# Fitting a minibinder to a bacterial cupin

How can a small helical protein grip a surface that mixes oily side chains, charges of both signs and exposed backbone? Nonpolar groups gain from being covered, while polar groups need new partners when they give up water. That is the problem at this site on a cupin domain-containing protein from bacteria.

Target sequence: MSMDRHVKEADGPMTEMLPGCHARFVHSDTMTVAHWKIDAGGEIPPHTHPHEQIVNLLEGTFEMRVGDDVFTMAPGDSVIVPGGVEHSALARTDVRCIDVFHPARDDYRI

Starting minibinder, 65 residues: PIEFTERSFNRVVIRARVAAMRAGYKYDPENEPRMREIMRVAEAQFPGLFGDDELRERIKPLFQI

Here is the predicted structure of the unmutated complex.
């Protein structure tokens, strides 16, 4: 729908997706972008999905495991998660990040 | 009855996950059938879950911290 092209932060509150982990979503036909706010200590448990993902850290310190690799992300960093690869994360501080997914994540249509 | 749409199903799953994790259940994404089991147990406490538009309101206490 054409009026969905400009998605504003004020269009609604974020949804708690996991304890202390809140997100809002923007979907095109082929991509999903998730805007995350994660409280310090917030954990994204180990999981997989077929979607390729790029995690982009805006604020805070975010520890990520992707397969066997461990990264400590600083603001400005990005991490590529290939489709099907197990990954997890831990917010060592309050975190803001943006995830980009391809293809679109239908399980995030809420 | 519950209106089964992709969005309503996704919302129920997410809220059940949060409530279960806050109650001490460990999240295991490889066990998505286990999440369905959690939702089945939640419906036992809130009868009519699968046939009622009241789903969100009846399960809210279960899924709040």
């Amino acid at each position: 729908m054409s009026m969905d092209r400009h998605v504003k932060e004020a269009d609604g509150p974020m949804t708690e997706m996991l304890p202390g982990c809140h997100a809002r979503f923007v979907h095109s036909d082929t991509m999903t972008v998730a805007h995350w706010k994660i409280d310090a200590g917030g954990e994204i448990p180990p999981h997989t999905h077929p979607h390729e993902q790029i995690v982009n850290l805006l604020e805070g310190t975010f520890e990520m495991r992707v397969g066997d690799d461990v990264f400590t992300m600083a603001p400005g960093d990005s991490v590529i998660v290939p489709g099907g690869v197990e990954h997890s994360a831990l917010a060592r501080t309050d975190v803001r990040c943006i995830d980009v997914f391809h293809p679109a994540r239908d399980d995030y249509r809420i | 009855p519950i209106e089964f749409t992709e969005r309503s199903f996704n919302r129920v799953v997410i809220r059940a996950r949060v409530a279960a994790m806050r109650a001490g259940y460990k999240y295991d994404p490889e066990n998505e059938p286990r999440m369905r089991e959690i939702m089945r147990v939640a419906e036992a406490q809130f009868p009519g879950l699968f046939g009622d538009d009241e789903l969100r309101e009846r399960i809210k206490p279960l899924f709040q911290i």

All structures and outcomes here are computed rather than measured, with each effect judged by comparing predicted interfaces.

At the start, the binder's first helix lies across two stretches of the target, Glu16 to Pro19 and the tail from Asp106 to Ile110. Each round makes mutations in the reference, meaning the best design so far.

## The first helix and the target's charged residues

Round 1. What happens with R22N, late in the binder's first helix?

Result: Computed binding stays about level, and the reference is unchanged. Binder Arg22 forms a salt bridge with target Glu16 and rests against target Pro19, whereas asparagine keeps only the proline contact. The bridge may be worth little, as is common near water, or new contacts from binder Tyr27 and Ile65 may offset its loss.

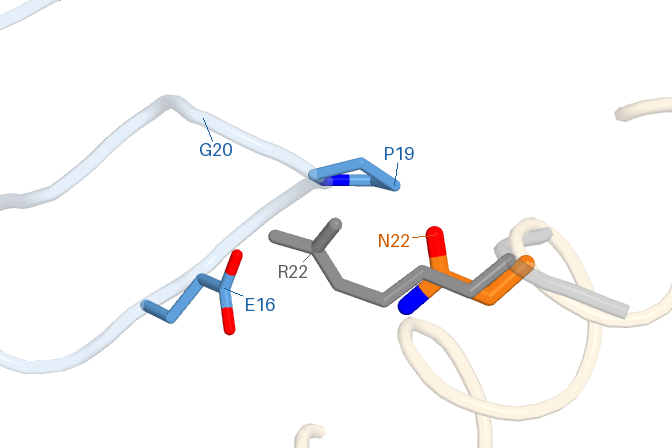
R22N beside target Glu16, Pro19 and Gly20, with the old side chain gray, the new one orange and target residues blue. Each close-up shows one of several predicted models, with close polar atoms joined by dashes; the description keeps to bonds found in a majority of the models.

Round 2. How does the binder respond to R7K and R11K in the first helix, with P29I in a loop?

Result: Computed binding goes down, so the mutations are dropped. Both binder arginines lean on target Ile110, and Arg7 also hydrogen-bonds to its backbone, while binder Pro29 has no steady partner. The variant cannot be placed reliably. Lysine keeps the charge but lacks arginine's flat, branched tip, which may matter, although the altered loop could equally be responsible.

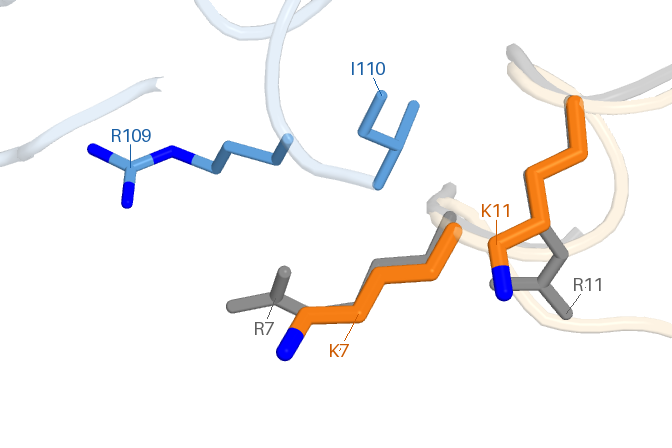
R7K and R11K near target Arg109 and Ile110.

Round 3. What does N10R, also in the first helix, do alone?

Result: Computed binding goes up, and this variant becomes the reference. Binder Asn10 hydrogen-bonds to the backbone of target Asp106 and Arg109 and touches target Asp107. Arginine gives up the Asp106 bond, keeps the other contacts and reaches target Ile110. Its length, and a positive charge beside the target's aspartates, plausibly suit this tail.

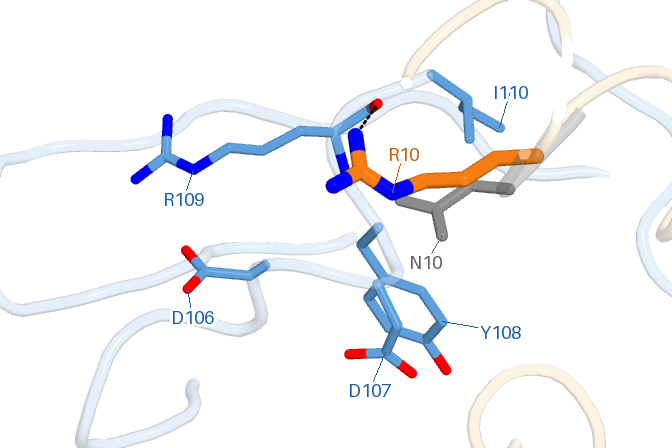
N10R alongside the target stretch from Asp106 to Ile110.

## The middle of the helix and the target strand

Round 4. What comes of three aromatic mutations, R7W and V18Y in the first helix and Q64F in the binder's tail?

Result: Computed binding falls steeply, and the reference stands. Binder Val18 nestles against target residues Glu16 to Pro19, while binder Arg7 meets target Ile110 and binder Gln64 meets target His49. No dependable arrangement emerges for the variant. Tyrosine may be too large for valine's space, but any of the three rings could be at fault.

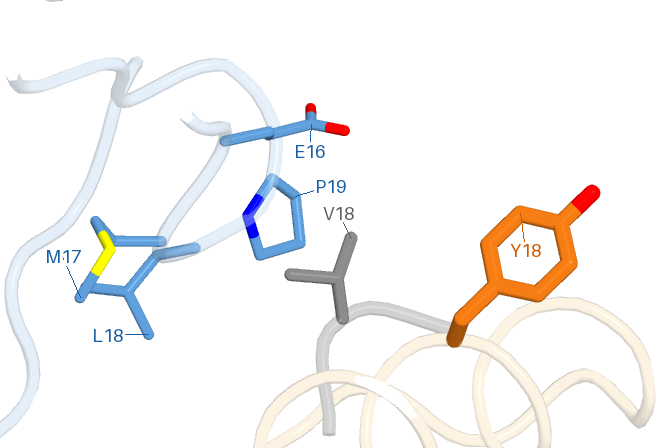
V18Y laid onto the reference pose, with target Glu16, Met17, Leu18 and Pro19.

Round 5. What if R17E reverses a charge in the middle of the helix?

Result: There is a large drop in computed binding, so arginine stays. Binder Arg17 donates a hydrogen bond to the backbone of target Met17. Glutamate cannot act as that donor, which suggests a cause, although the variant's position is too uncertain to show new contacts.

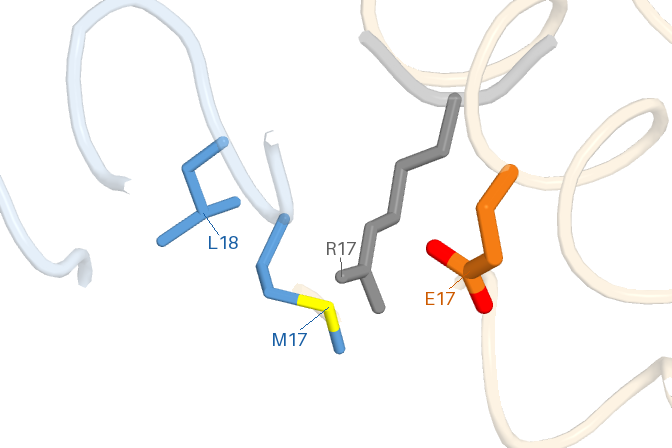
R17E superimposed on the reference pose near target Met17 and Leu18.

Round 6. How do two tyrosines in the first helix, R7Y and I14Y, fare?

Result: Computed binding goes far down, and neither is kept. Binder Ile14 spans target Met17 and Ile110, and binder Arg7 also touches the latter. With the tyrosines, the binder has no clear placement. Rigid rings may fit poorly where these two target stretches meet, but their separate effects are unknown.

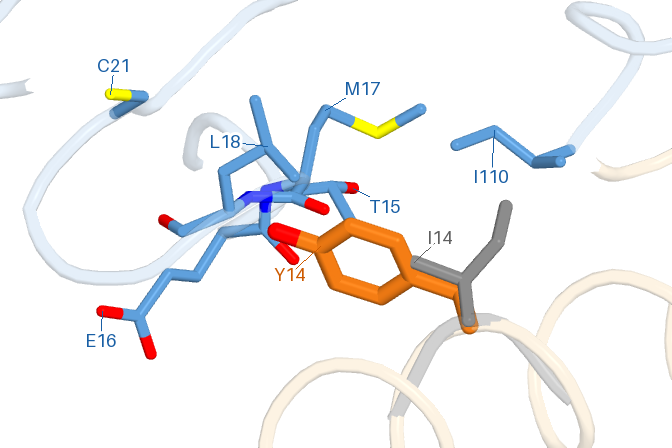
I14Y overlaid on the reference pose, with target Thr15 to Leu18, Cys21 and Ile110.

Round 7. What follows from R17Y in the helix, Y27Q in the next loop and I65E at the binder's C-terminus?

Result: Computed binding drops sharply, leaving the reference in place. The mutations remove binder Arg17's hydrogen-bonding tip, the ring that binder Tyr27 sets on target Pro45, and the oily side chain that binder Ile65 tucks among target Leu18, Ile44, Pro45 and His47. Burying glutamate there would probably be costly, but without a trustworthy pose or separate tests the blame cannot be divided.

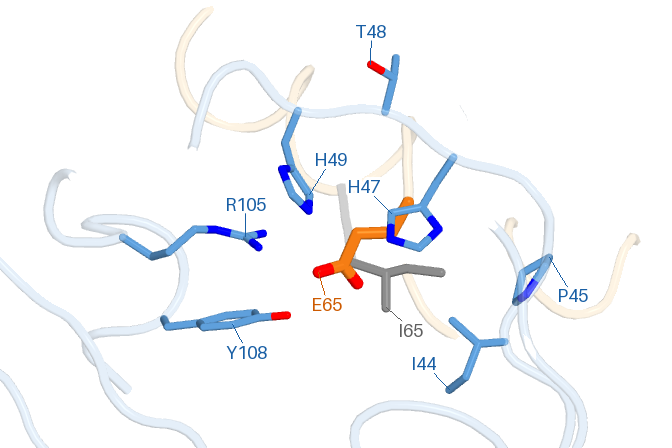
I65E laid onto the reference pose, with target residues including Ile44, Pro45, His47 and Arg105.

Round 8. What does trimming a helix side chain with R17A do?

Result: Computed binding goes down a long way, and the mutation is discarded. The variant has no reliable placement. Alanine favors helices and adds neither bulk nor negative charge, so the likely cause is the loss of binder Arg17 itself, with its bond to the backbone of target Met17.

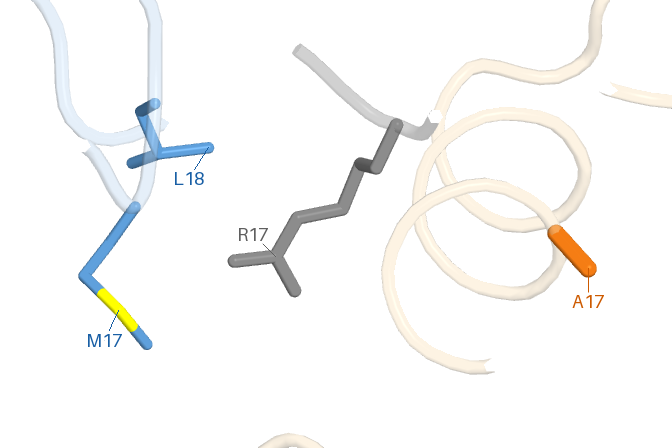
R17A superimposed on the reference pose beside target Met17 and Leu18.

Round 9. What is the effect of R7I and V18I in the first helix, with E43R in the second?

Result: Computed binding rises, and all three enter the reference. Binder Ile7 still touches target Ile110, binder Ile18 keeps valine's partners, and binder position 43 has no steady contact before or after. Meanwhile, binder Ile65 shifts from target Ile44 and Pro45 toward target Met17 and Trp36. That nonpolar packing may help, but no single mutation can be credited.

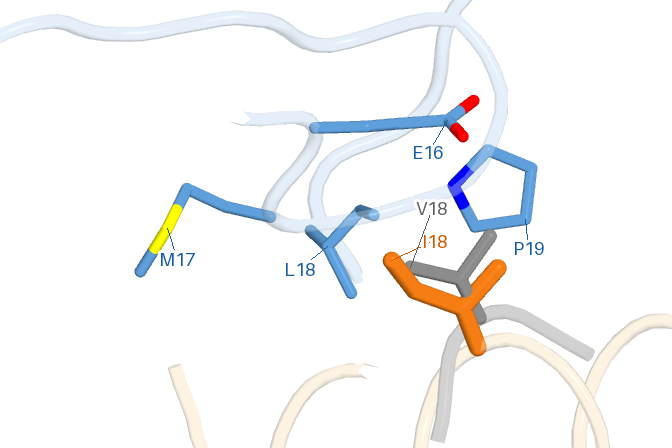
V18I against target Glu16, Met17, Leu18 and Pro19.

Round 10. What happens when I14R in the helix is paired with Q64A in the tail?

Result: Computed binding falls heavily, so the round 9 reference remains. Binder Arg14 keeps isoleucine's contact with target Met17, but leaves target Ile110 for Thr15 and the backbone of Glu16. Binder Ala64 only grazes the target, where glutamine rests on target His47, and binder Ile65 loses target Met17 and Trp36. The new hydrogen bond apparently does not repay the lost packing.

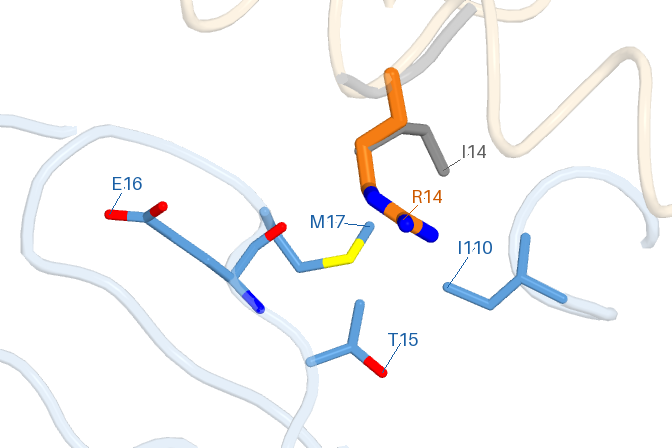
I14R among target Thr15, Glu16, Met17 and Ile110.

Round 11. How does Q64A fare with the helix mutations R17M and I18V?

Result: Computed binding goes down, and none is carried forward. Binder Val18 touches the same residues as isoleucine, and the backbone of binder Ala64 bonds to target Arg105. Methionine at binder position 17, however, makes no lasting contact. Losing arginine's bond to the target backbone is a likely cost, consistent with rounds 5 and 8.

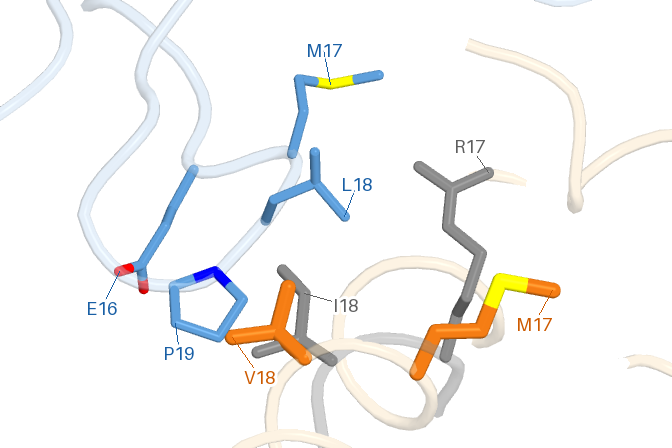
I18V and R17M facing target Glu16 to Pro19.

## The two helices and the edges of the interface

Round 12. What about I18V together with R34M in the second helix?

Result: Computed binding climbs, giving a new reference with both mutations. Binder position 18 keeps its partners, and position 34 has no steady target contact with either side chain. Elsewhere, contacts are traded: binder Arg17 gains target Leu18, for example, as binder Tyr27 loses it. These exchanges do not clearly explain the gain.

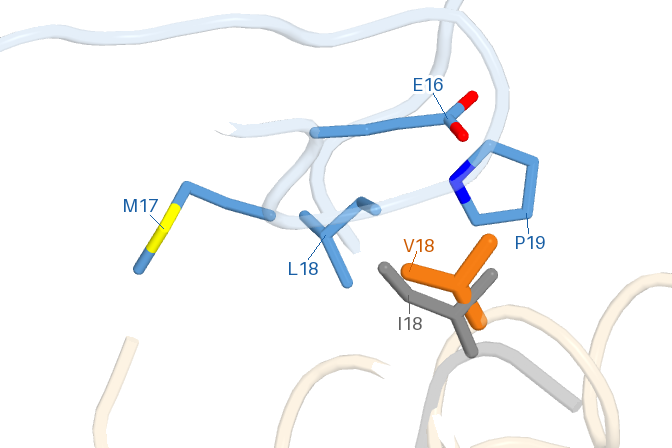
I18V beside target Glu16, Met17, Leu18 and Pro19.

Round 13. What does Q45K, adding a positive charge to the second helix, do?

Result: Computed binding hardly moves, and the reference keeps its glutamine. Neither side chain engages the target steadily, which probably explains the tolerance. A new backbone hydrogen bond from binder Ile65 to target His49 brings no evident benefit.

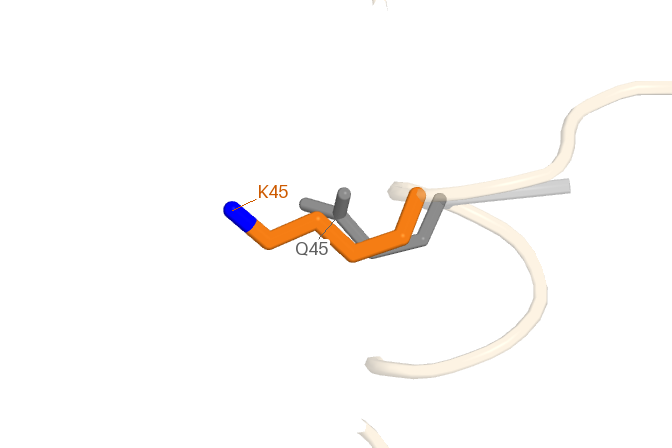
Q45K, with no target residue near enough to be drawn.

Round 14. What comes of I2V near the binder's N-terminus, with I7R and R15Q in the first helix?

Result: Computed binding is essentially unchanged, so the reference holds. Binder positions 2 and 15 lack steady contacts before and after. Arginine at binder position 7 touches target Ile110 as isoleucine does, suggesting that either supplies enough hydrocarbon surface.

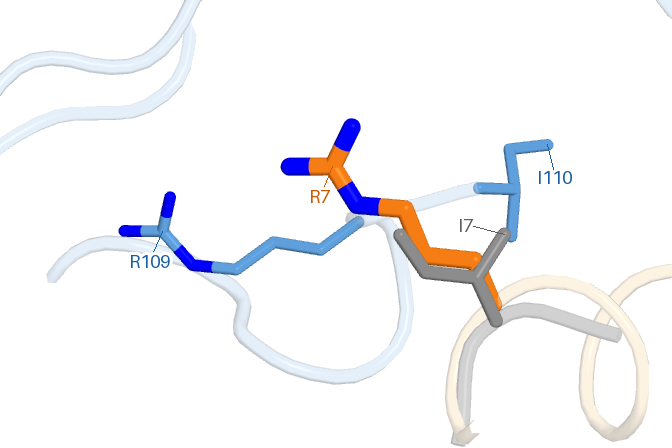
I7R next to target Arg109 and Ile110.

## The binder's tail and the patch around target Leu18

Round 15. How does the design respond to M21F and R22P in the first helix, with I65M at the C-terminus?

Result: Computed binding plunges, and all three are set aside. Binder Phe21 adds target Pro45 to methionine's partners, Leu18 and Pro19. Binder Met65 leaves target Pro45 but gains Met17, Trp36, Ile44 and Tyr108, while losing a backbone bond to target His47. Binder Pro22 loses both of arginine's contacts. Since round 1 tolerates losing the salt bridge, helix distortion by proline is a likelier cause, though it is not isolated.

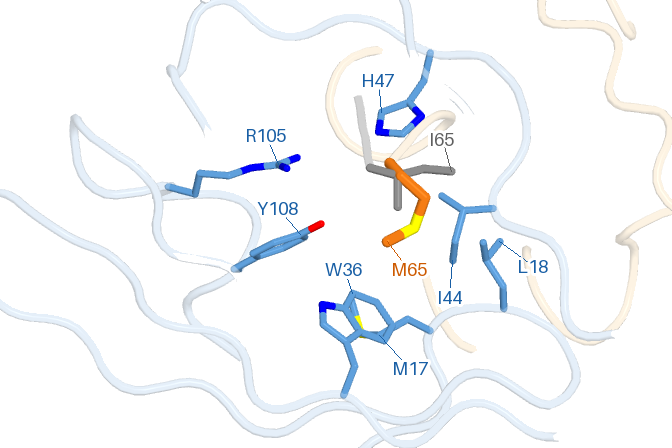
I65M among target Met17, Leu18, Trp36, Ile44, His47, Arg105 and Tyr108.

Round 16. What happens when I14R, R17M and Q64A come together?

Result: Computed binding goes up, and the reference takes all three. Binder position 17 lets go of the target, but binder Arg14 now bonds to the backbone of target Met17 while keeping isoleucine's packing against target Met17 and Ile110. Binder Ala64 trades glutamine's contact with target His49 for a backbone bond to target Arg105, and binder Ile65 gains target Met17 and Trp36.

Binder Arg14 appears to inherit Arg17's job. Round 10 has both arginines and round 11 has neither, so a single donor here may be best, although those variants also differ elsewhere.

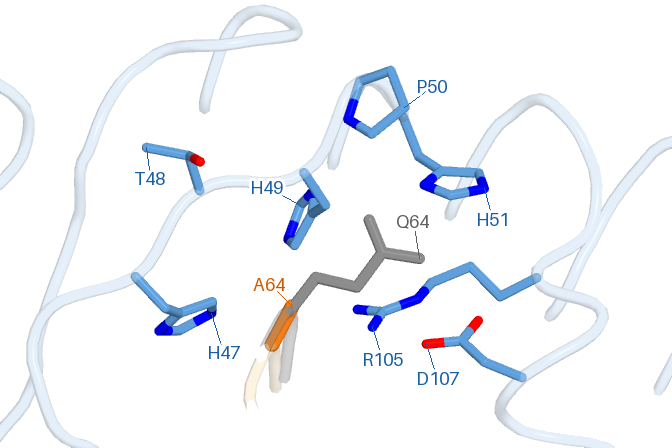
Q64A near target His47 to His51, Arg105 and Asp107.

Round 17. What is the effect of V18I and M21L in the helix, with Y27L in the following loop?

Result: Computed binding goes steeply down, and the reference is retained. Binder Ile18 gains target Met17 but loses Pro19. Binder Leu21 and Leu27 keep their respective contacts with target Pro19 and Pro45, yet both lose target Leu18. Because isoleucine at binder position 18 is accepted in round 9, the leucines' shorter reach is the more plausible cause.

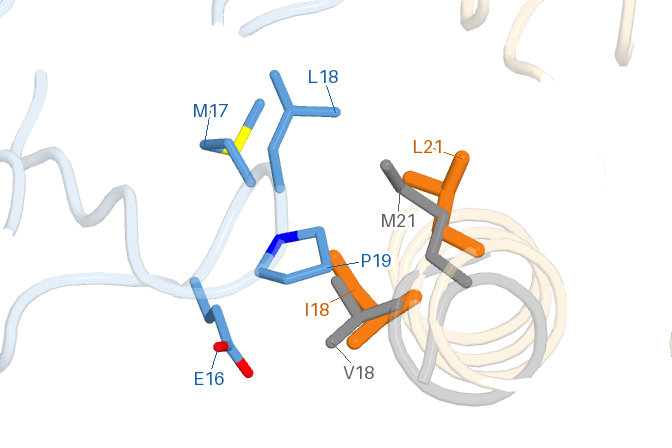
V18I and M21L opposite target Glu16 to Pro19.

## The interface as a whole

The best design is the one from round 16, with computed binding far above that of the start. It carries R7I, N10R, I14R, R17M, R34M, E43R and Q64A.

Final sequence: PIEFTEISFRRVVRRAMVAAMRAGYKYDPENEPMMREIMRVARAQFPGLFGDDELRERIKPLFAI

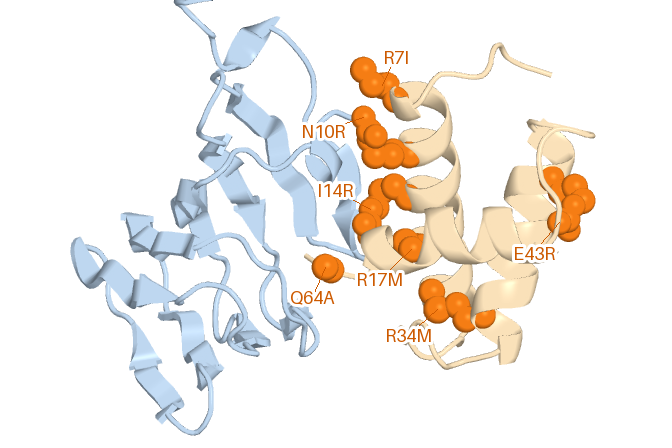
The final complex, with the target pale blue, the binder pale orange and side chains that differ from the start as orange spheres.

What does this target want from a binder? The predictions favor an arginine that can hydrogen-bond to the backbone of target Met17, from binder position 14 in the final design or position 17 earlier. They also favor arginine at binder position 10, beside target Asp107 and Arg109, the only gain traced to a single mutation.

Around these anchors, the favored designs cover target Leu18 and its neighbors with valine or isoleucine at binder position 18, flexible methionine at 21 and aromatic tyrosine at 27. Binder Ile65 fills the hollow lined by target Met17, Leu18, Trp36, Ile44 and His47, while the backbone of the binder's tail bonds to target Arg105. Binder Ile7 and Arg11 cover target Ile110. Binder position 7 also accepts arginine, and the salt bridge from position 22 appears dispensable.

The predictions disfavor leaving the backbone of target Met17 without a partner. Less certainly, because the mutations come in groups, they disfavor aromatic rings at binder positions 7, 14 and 18, arginines at both 14 and 17, proline at 22, leucines at 21 and 27, and an acidic side chain at 65.